# Side-chain changes in a minibinder against HsaB

Our target was HsaB, the reductase subunit of a flavin-dependent monooxygenase from Actinomycetes: MLTTPPPVTDPAELRRAYGCFPSGVAALCALGGDGVPIGMAVSSFTSVSLAPPLVSACVQDVSSTWPRLRARDRIGVSILAEGHGDACIALSRKHGDRFAGIGWDATADGAVFVHGAAAWLDCVVHDEVTAGDHTIVVFRIAGAVADAGIEPLVFHGSRFRPLSIG

We started from this 87-residue minibinder: MSIDEQAYQLLLEAIEDFDADFPGPDEAAYMIGNILIRFAEARGLDPEEVAEAAERVMERRRREGGYDEFQQLVAYGASAAVADLNQ

Structure prediction before any mutation:
Amino acid sequence: MLTTPPPVTDPAELRRAYGCFPSGVAALCALGGDGVPIGMAVSSFTSVSLAPPLVSACVQDVSSTWPRLRARDRIGVSILAEGHGDACIALSRKHGDRFAGIGWDATADGAVFVHGAAAWLDCVVHDEVTAGDHTIVVFRIAGAVADAGIEPLVFHGSRFRPLSIG
Amino acid sequence: MSIDEQAYQLLLEAIEDFDADFPGPDEAAYMIGNILIRFAEARGLDPEEVAEAAERVMERRRREGGYDEFQQLVAYGASAAVADLNQ
Repeated sequence: MLTTPPPVTDPAELRRAYGCFPSGVAALCALGGDGVPIGMAVSSFTSVSLAPPLVSACVQDVSSTWPRLRARDRIGVSILAEGHGDACIALSRKHGDRFAGIGWDATADGAVFVHGAAAWLDCVVHDEVTAGDHTIVVFRIAGAVADAGIEPLVFHGSRFRPLSIG
Repeated sequence: MSIDEQAYQLLLEAIEDFDADFPGPDEAAYMIGNILIRFAEARGLDPEEVAEAAERVMERRRREGGYDEFQQLVAYGASAAVADLNQ
């Protein structure tokens, strides 16, 4: 006999439940008006639609980085690879040079892509949906390149983990 | 300033410096732990000693007051980051 899961009364229980879901990491990046790249790391990336081609990511409403990215015409989405742990750490910092030690290139329209990523999605913002303390950002993909031979960066169990060969 | 005081200050600085969207607090704490270790390295401190000190400070706060569960997770994240560096 299955009983109803208990109500959430302890935020730590909610946090543990979230950590059970394995995730990848995406970098949302664009050139600023001064030619200096802007970027942030998110683990909330997901596919949404094939027609039209849509993906989504969640950003905190208090993010200081998202307003700067939102002001750009194009946003490059890089699906980070297994070797990008340091890049993910650097992109997660508020201060300093987030792109120090990161290979990147920009397109003519200002999308920025991380070298060696498993996929590069050249995106425009399609929609934004307020959801509690976050905004769900829906991106339309204008162009894409992917390399299925590149192993992704994976979070599970509160750590970066390699995929098992098998 | 003692290594314990330094480690706790770096822990607070790393938490303030974190700006990414990771939905799990354990994931966020692991990333912040990695930032803390980078702070230690940049200041010429031994990362292993700093991670051990951060955990020691959290244990003391649990016994004496001022304990914060997320700060404890960050201290564990720093220990995990040190383990990754040694591999």

Let's begin with the site. The binder's first helix met target R93, K94 and H95, the following loop ran along target A41 to S43, and the second helix lay against target I89, F155 and F160. All structures and binding outcomes were computational estimates, and none was measured. Each mutant was compared with the parent sequence, meaning the best design up to that point.

## D17Y

Binder D17, in the first helix, formed a salt bridge with target R93 and hydrogen bonds to the neighbouring backbone. With tyrosine there, predicted binding was greatly reduced. The mutant could not be placed reliably, perhaps because a bulky neutral ring suited this basic patch poorly.

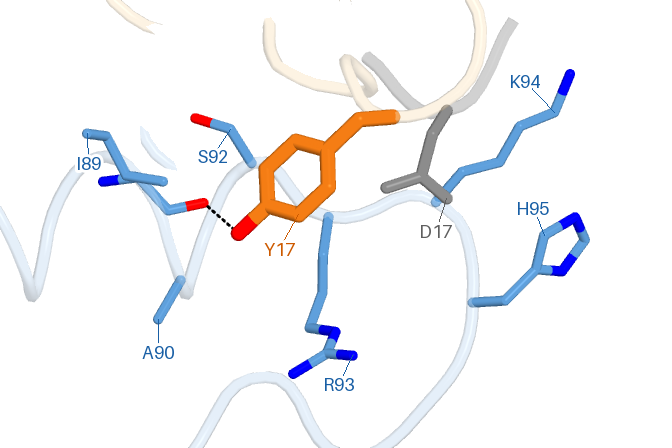
D17Y is shown with the old side chain gray, the new one orange, and target residues, including R93, K94 and H95, blue. These views use one predicted model apiece and draw its polar contacts as dashes; the text goes by what most predictions agree on, which may be fewer bonds.

## F22K, E27F, N34H and F39D

Binder F22 reached from the loop to target V25, C88 and F155, while E27, N34 and F39 touched target F155, I89 and R93, respectively. Predicted binding was essentially unchanged, and the parent sequence stayed. K22 made no lasting contact, but F27 met much of the same hydrophobic surface, so one ring may have stood in for another. H34 still touched target I89, and D39 paired with target R93.

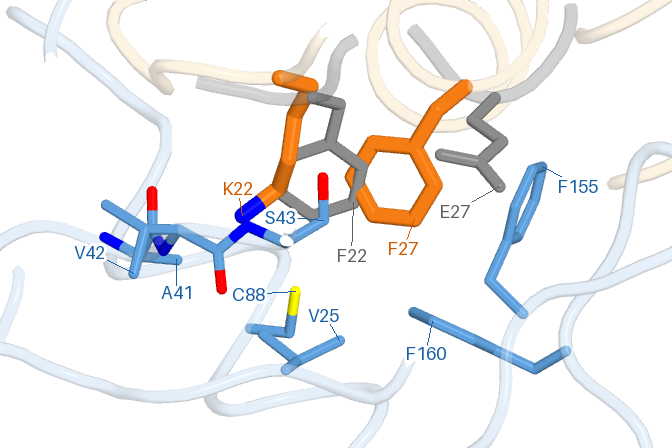
F22K and E27F appear beside target V25, C88, F155 and F160.

## D19Y, F22Y, E27I and Y30D

In the binder's loop, D19 bonded to target T65 and R98, while binder F22, E27 and Y30 all touched target F155. This mutant was far inferior by the score. No dependable arrangement emerged; losing both a salt bridge and the ring at position 30 was one plausible cause.

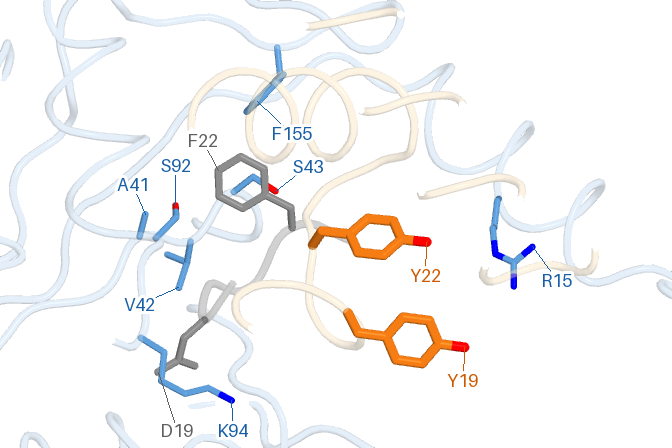
D19Y and F22Y are overlaid on the earlier design's pose, near target S43, K94 and F155.

## I35L

Binder I35 rested against target R93 from the second helix. The leucine mutant was expected to be a weaker binder. It kept that contact and added target I89, so the contacts did not explain the decline.

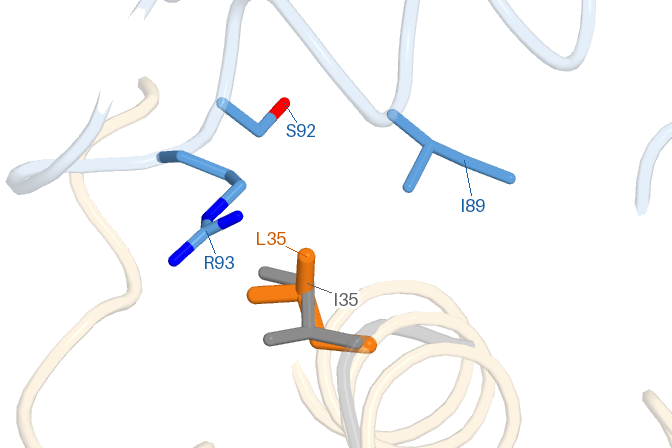
I35L is drawn with target I89, S92 and R93.

## F18L and D26E

Binder F18 lay against target S92, and D26 hydrogen-bonded to target S158. Predicted binding fell sharply. L18 only grazed the target, E26 touched target S158 without the bond, and binder F39 lost target R93. Side-chain size may have mattered at either position.

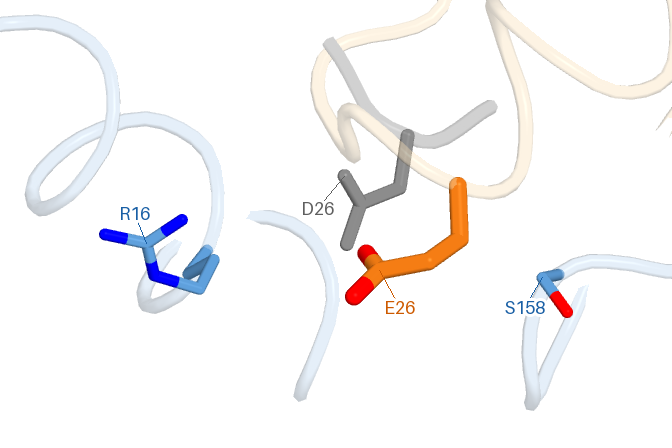
D26E appears with target R16 and S158.

## E16D, M31A, I35R and F39P

Binder E16 paired with target K94, M31 nestled against target C88, I89 and F160, and I35 and F39 touched target R93. The result was far inferior by the score, with no trustworthy model of the complex. Proline could have disturbed the helix, or the new arginine could have repelled target R93.

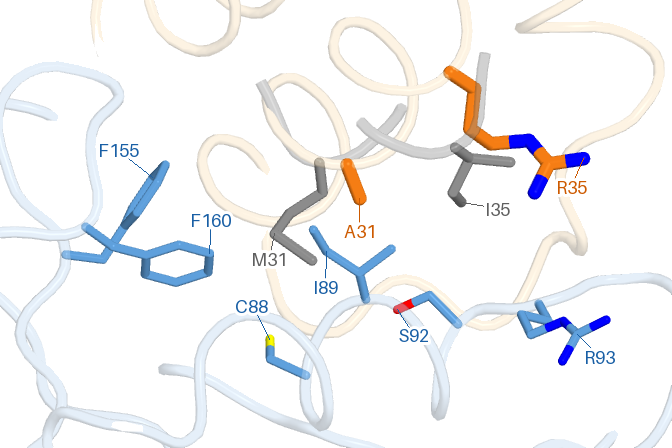
M31A and I35R are shown among target C88, I89, R93 and F160.

## E16V, F18M, Y30F and M31R

Here binder E16 and F18 had met target K94 and S92, while Y30 and M31 shared target F160. A much weaker binder was predicted, and its placement was uncertain. Putting arginine's charge against a hydrophobic surface was one possible cause among several.

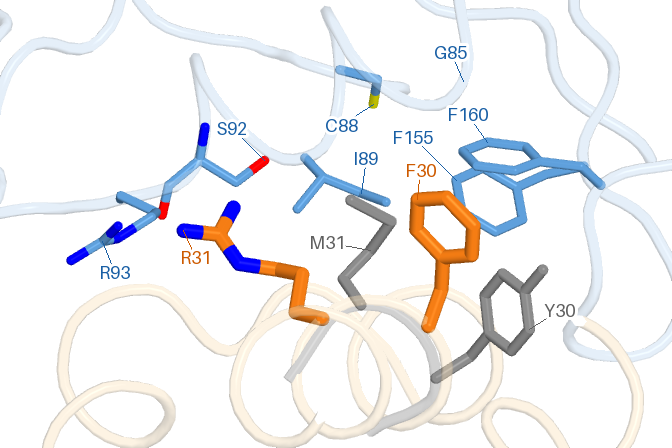
Y30F and M31R are laid onto the earlier design's pose beside target I89, F155 and F160.

## F22Y and P23A

Back in the loop, binder F22 occupied the surface around target V25 and F155, and P23 brushed target Y18 and S43. This mutant was about level by the score and was not kept. Y22 gained a hydrogen bond to target S92, and the A23 backbone gained one to target S43, possibly offsetting lost packing against target A41 and F155.

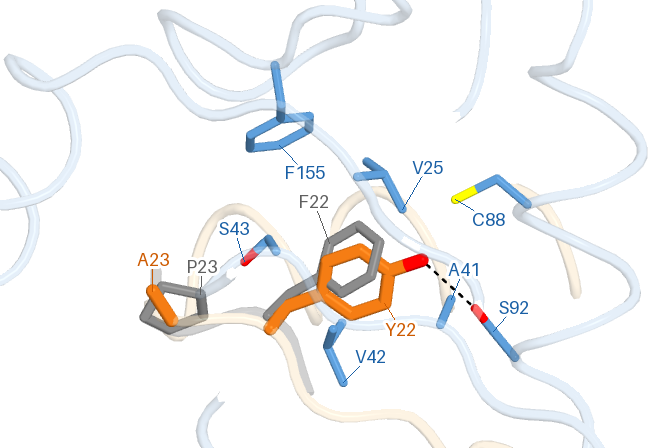
F22Y and P23A appear with target V25, S43, C88 and S92.

## E16T and A20K

Binder E16 bonded to target K94 and H95, and the small A20 sat against target A41 and S92. Predicted binding was reduced. T16 kept only its backbone bond. K20 added a hydrogen bond to target S43, but binder D19 and D21 lost theirs to target T65 and A41, suggesting that lysine crowded the loop.

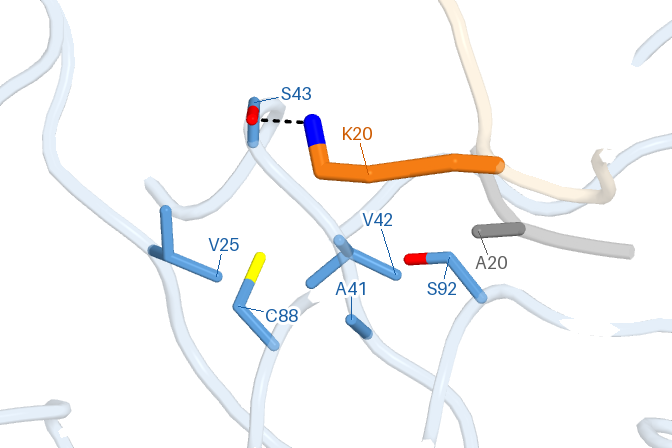
A20K is drawn beside target A41, S43 and S92.

## G24N

At the end of the loop, binder G24 scarcely reached target Y18. Asparagine improved predicted binding, and this mutant became the parent sequence. N24 lay against target Y18, and binder D26 gained contact with target R15. The side chain probably filled space that glycine had left open.

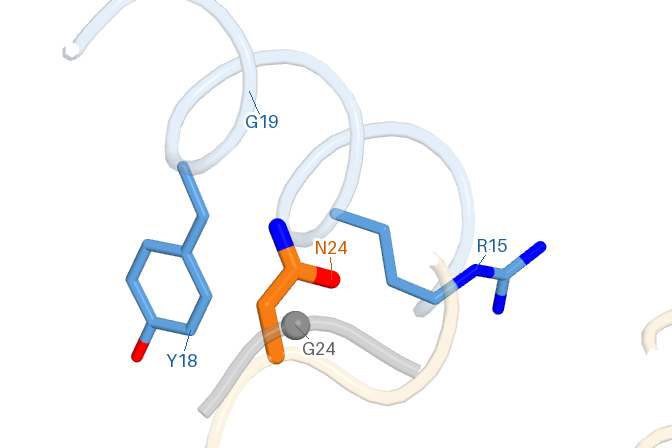
G24N is shown with target R15, Y18 and G19.

## D17L and R38E

Binder D17 and R38 formed salt bridges with target R93 and D86, respectively. Replacing both gave a mutant far inferior by the score. L17 retained its backbone bond to target K94, E38 paired with target R93, and binder F39 lost its contact there. The new bridge apparently could not make up for those losses.

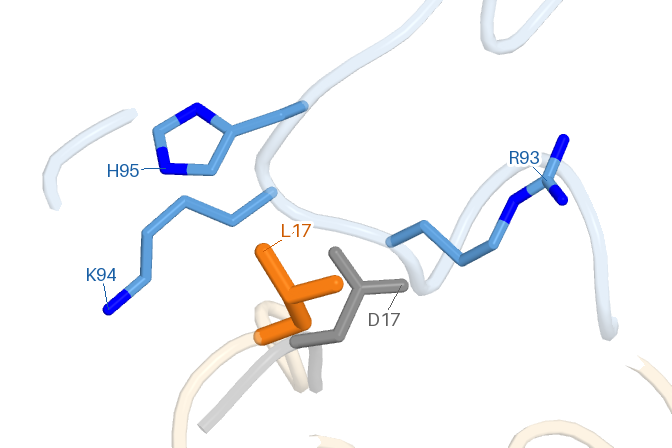
D17L appears beside target R93, K94 and H95.

## D17H and E69S

Binder D17 paired with target R93, and E69, in the fourth helix, with target R15. This mutant was expected to be a much weaker binder. Both bridges vanished, although H17 still touched target K94 and H95. Together with the tyrosine and leucine mutants, this suggested a need for aspartate at position 17.

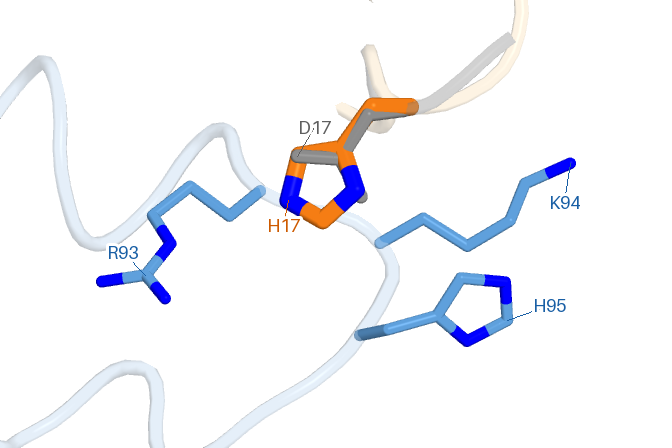
D17H is drawn against target R93, K94 and H95.

## E16I, F22L, P25L and N34Y

Binder E16 paired with target K94, F22 spanned target V25, A41, S43 and F155, and P25 and N34 touched target R15 and I89. Predicted binding was greatly reduced. I16 lost the salt bridge and L22 reached only target S43, while L25 kept its contact. Those losses may have outweighed Y34's new contacts with target D86 and F160.

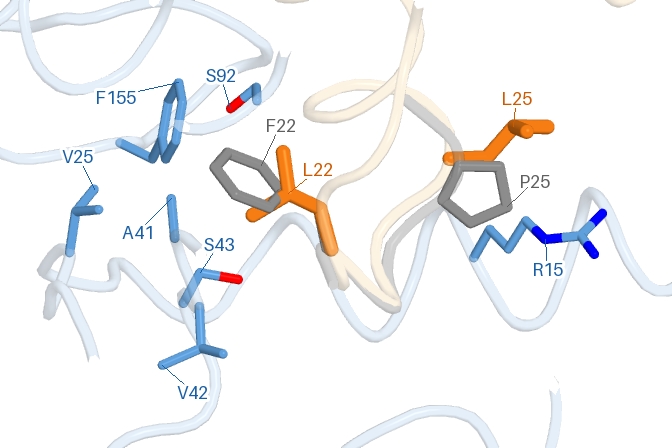
F22L and P25L are shown with target R15, S43 and F155.

## D21S, M31V, Y76D and A83E

Binder D21 bonded to target A41, S43, Q60 and H134, and M31 covered the patch around target I89. In the fourth helix, Y76 had no stable partner and A83 skimmed target R159. The mutant was superior by the score, and all four mutations entered the parent sequence.

S21 lost target H134 but kept the other hydrogen bonds, and binder A20 gained one to target Q60. V31 retained target I89 and F155, D76 stayed free of the target, and E83 paired with target R159. That bridge or a better-seated loop may have helped, though no mutation was tested alone.

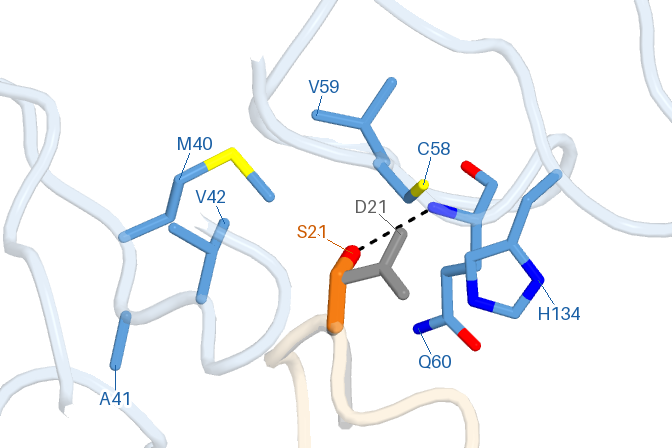
D21S appears among target A41, V59, Q60 and H134.

## E69M and L73F

Binder E69 and L73 both met target R15, through charge and packing respectively. A far weaker binder was predicted, with no reliable bound arrangement. The larger ring may have fitted poorly, but its effect could not be separated from methionine's.

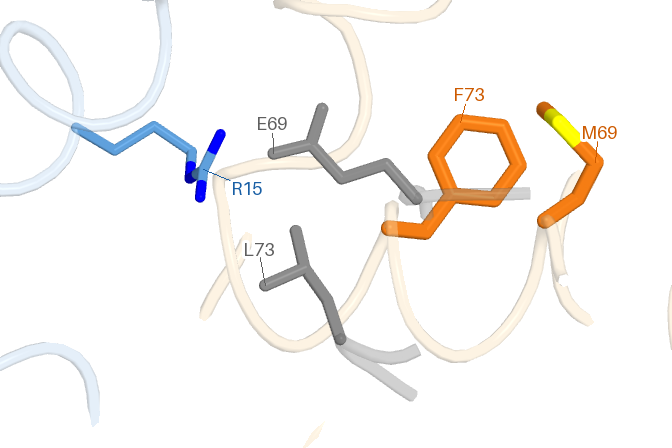
E69M and L73F are superimposed on the earlier design's pose near target R15.

## R38I and F39E

In the second helix, binder R38 paired with target D86 and touched target I89, while F39 leaned on target R93. Predicted binding improved, and the parent sequence took both mutations. I38 made only glancing contact, whereas E39 kept the packing and added a salt bridge to target R93. A more negative helix plausibly suited this basic patch.

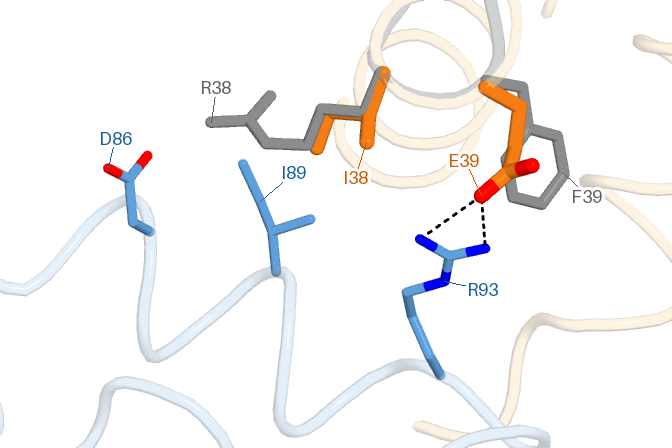
R38I and F39E are drawn with target D86, I89 and R93.

## E69K

This mutation reversed the charge of binder E69, the partner of target R15. Predicted binding was about the same, so the parent sequence stood. K69 sat near that arginine despite their like charges, which suggested that the bridge had contributed little.

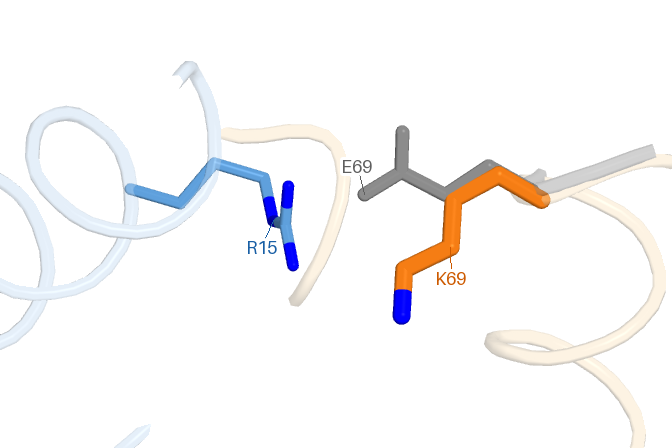
E69K is shown beside target R15.

## I38V

Binder I38 lightly touched target I89 and R93. Valine was comparable by the score and was not adopted. It grazed only target R93, consistent with a position at the interface's edge.

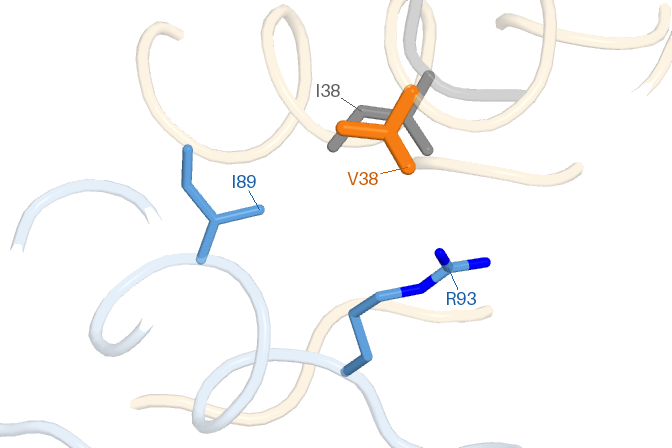
I38V appears with target I89 and R93.

## The overall best design

The best design carried D21S, G24N, M31V, R38I, F39E, Y76D and A83E. It was far superior to the start by the score, with a confidently predicted interface.

Its sequence was: MSIDEQAYQLLLEAIEDFDASFPNPDEAAYVIGNILIIEAEARGLDPEEVAEAAERVMERRRREGGYDEFQQLVADGASAAVEDLNQ

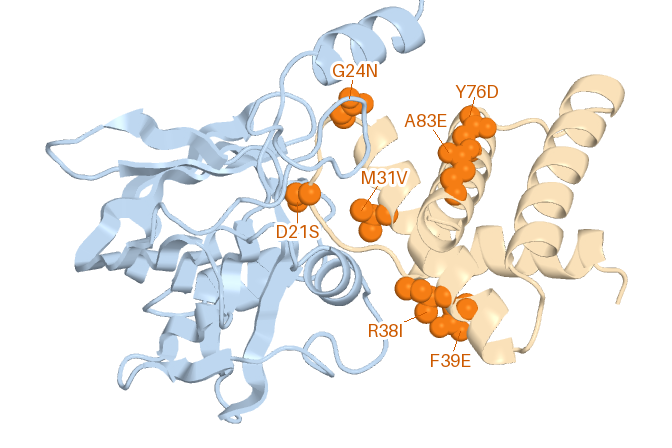
The whole final complex shows the target in pale blue and the binder in pale orange, with side chains that differ from the start as orange spheres.

So what did HsaB want from a binder? The predictions favored acidic side chains facing the target's basic loop: binder D17 and E39 at target R93, E16 at target K94, and D19 at target R98. They favored small residues at binder positions 20 and 21, with backbone bonds to target A41 and S43, and asparagine at 24 against target Y18. The hydrophobic surface around target I89 and F155 appeared to suit binder F22 and Y30, with nonpolar residues such as valine at 31. Nearby, isoleucine was preferred to leucine at 35.

The predictions argued most consistently against replacing binder D17. More tentatively, since these came in combinations, they disfavored shrinking F22 without supplying another ring, placing a long basic side chain at 20 or 31, and pairing F18L with D26E. An added contact or salt bridge was never, on its own, a guarantee of better predicted binding.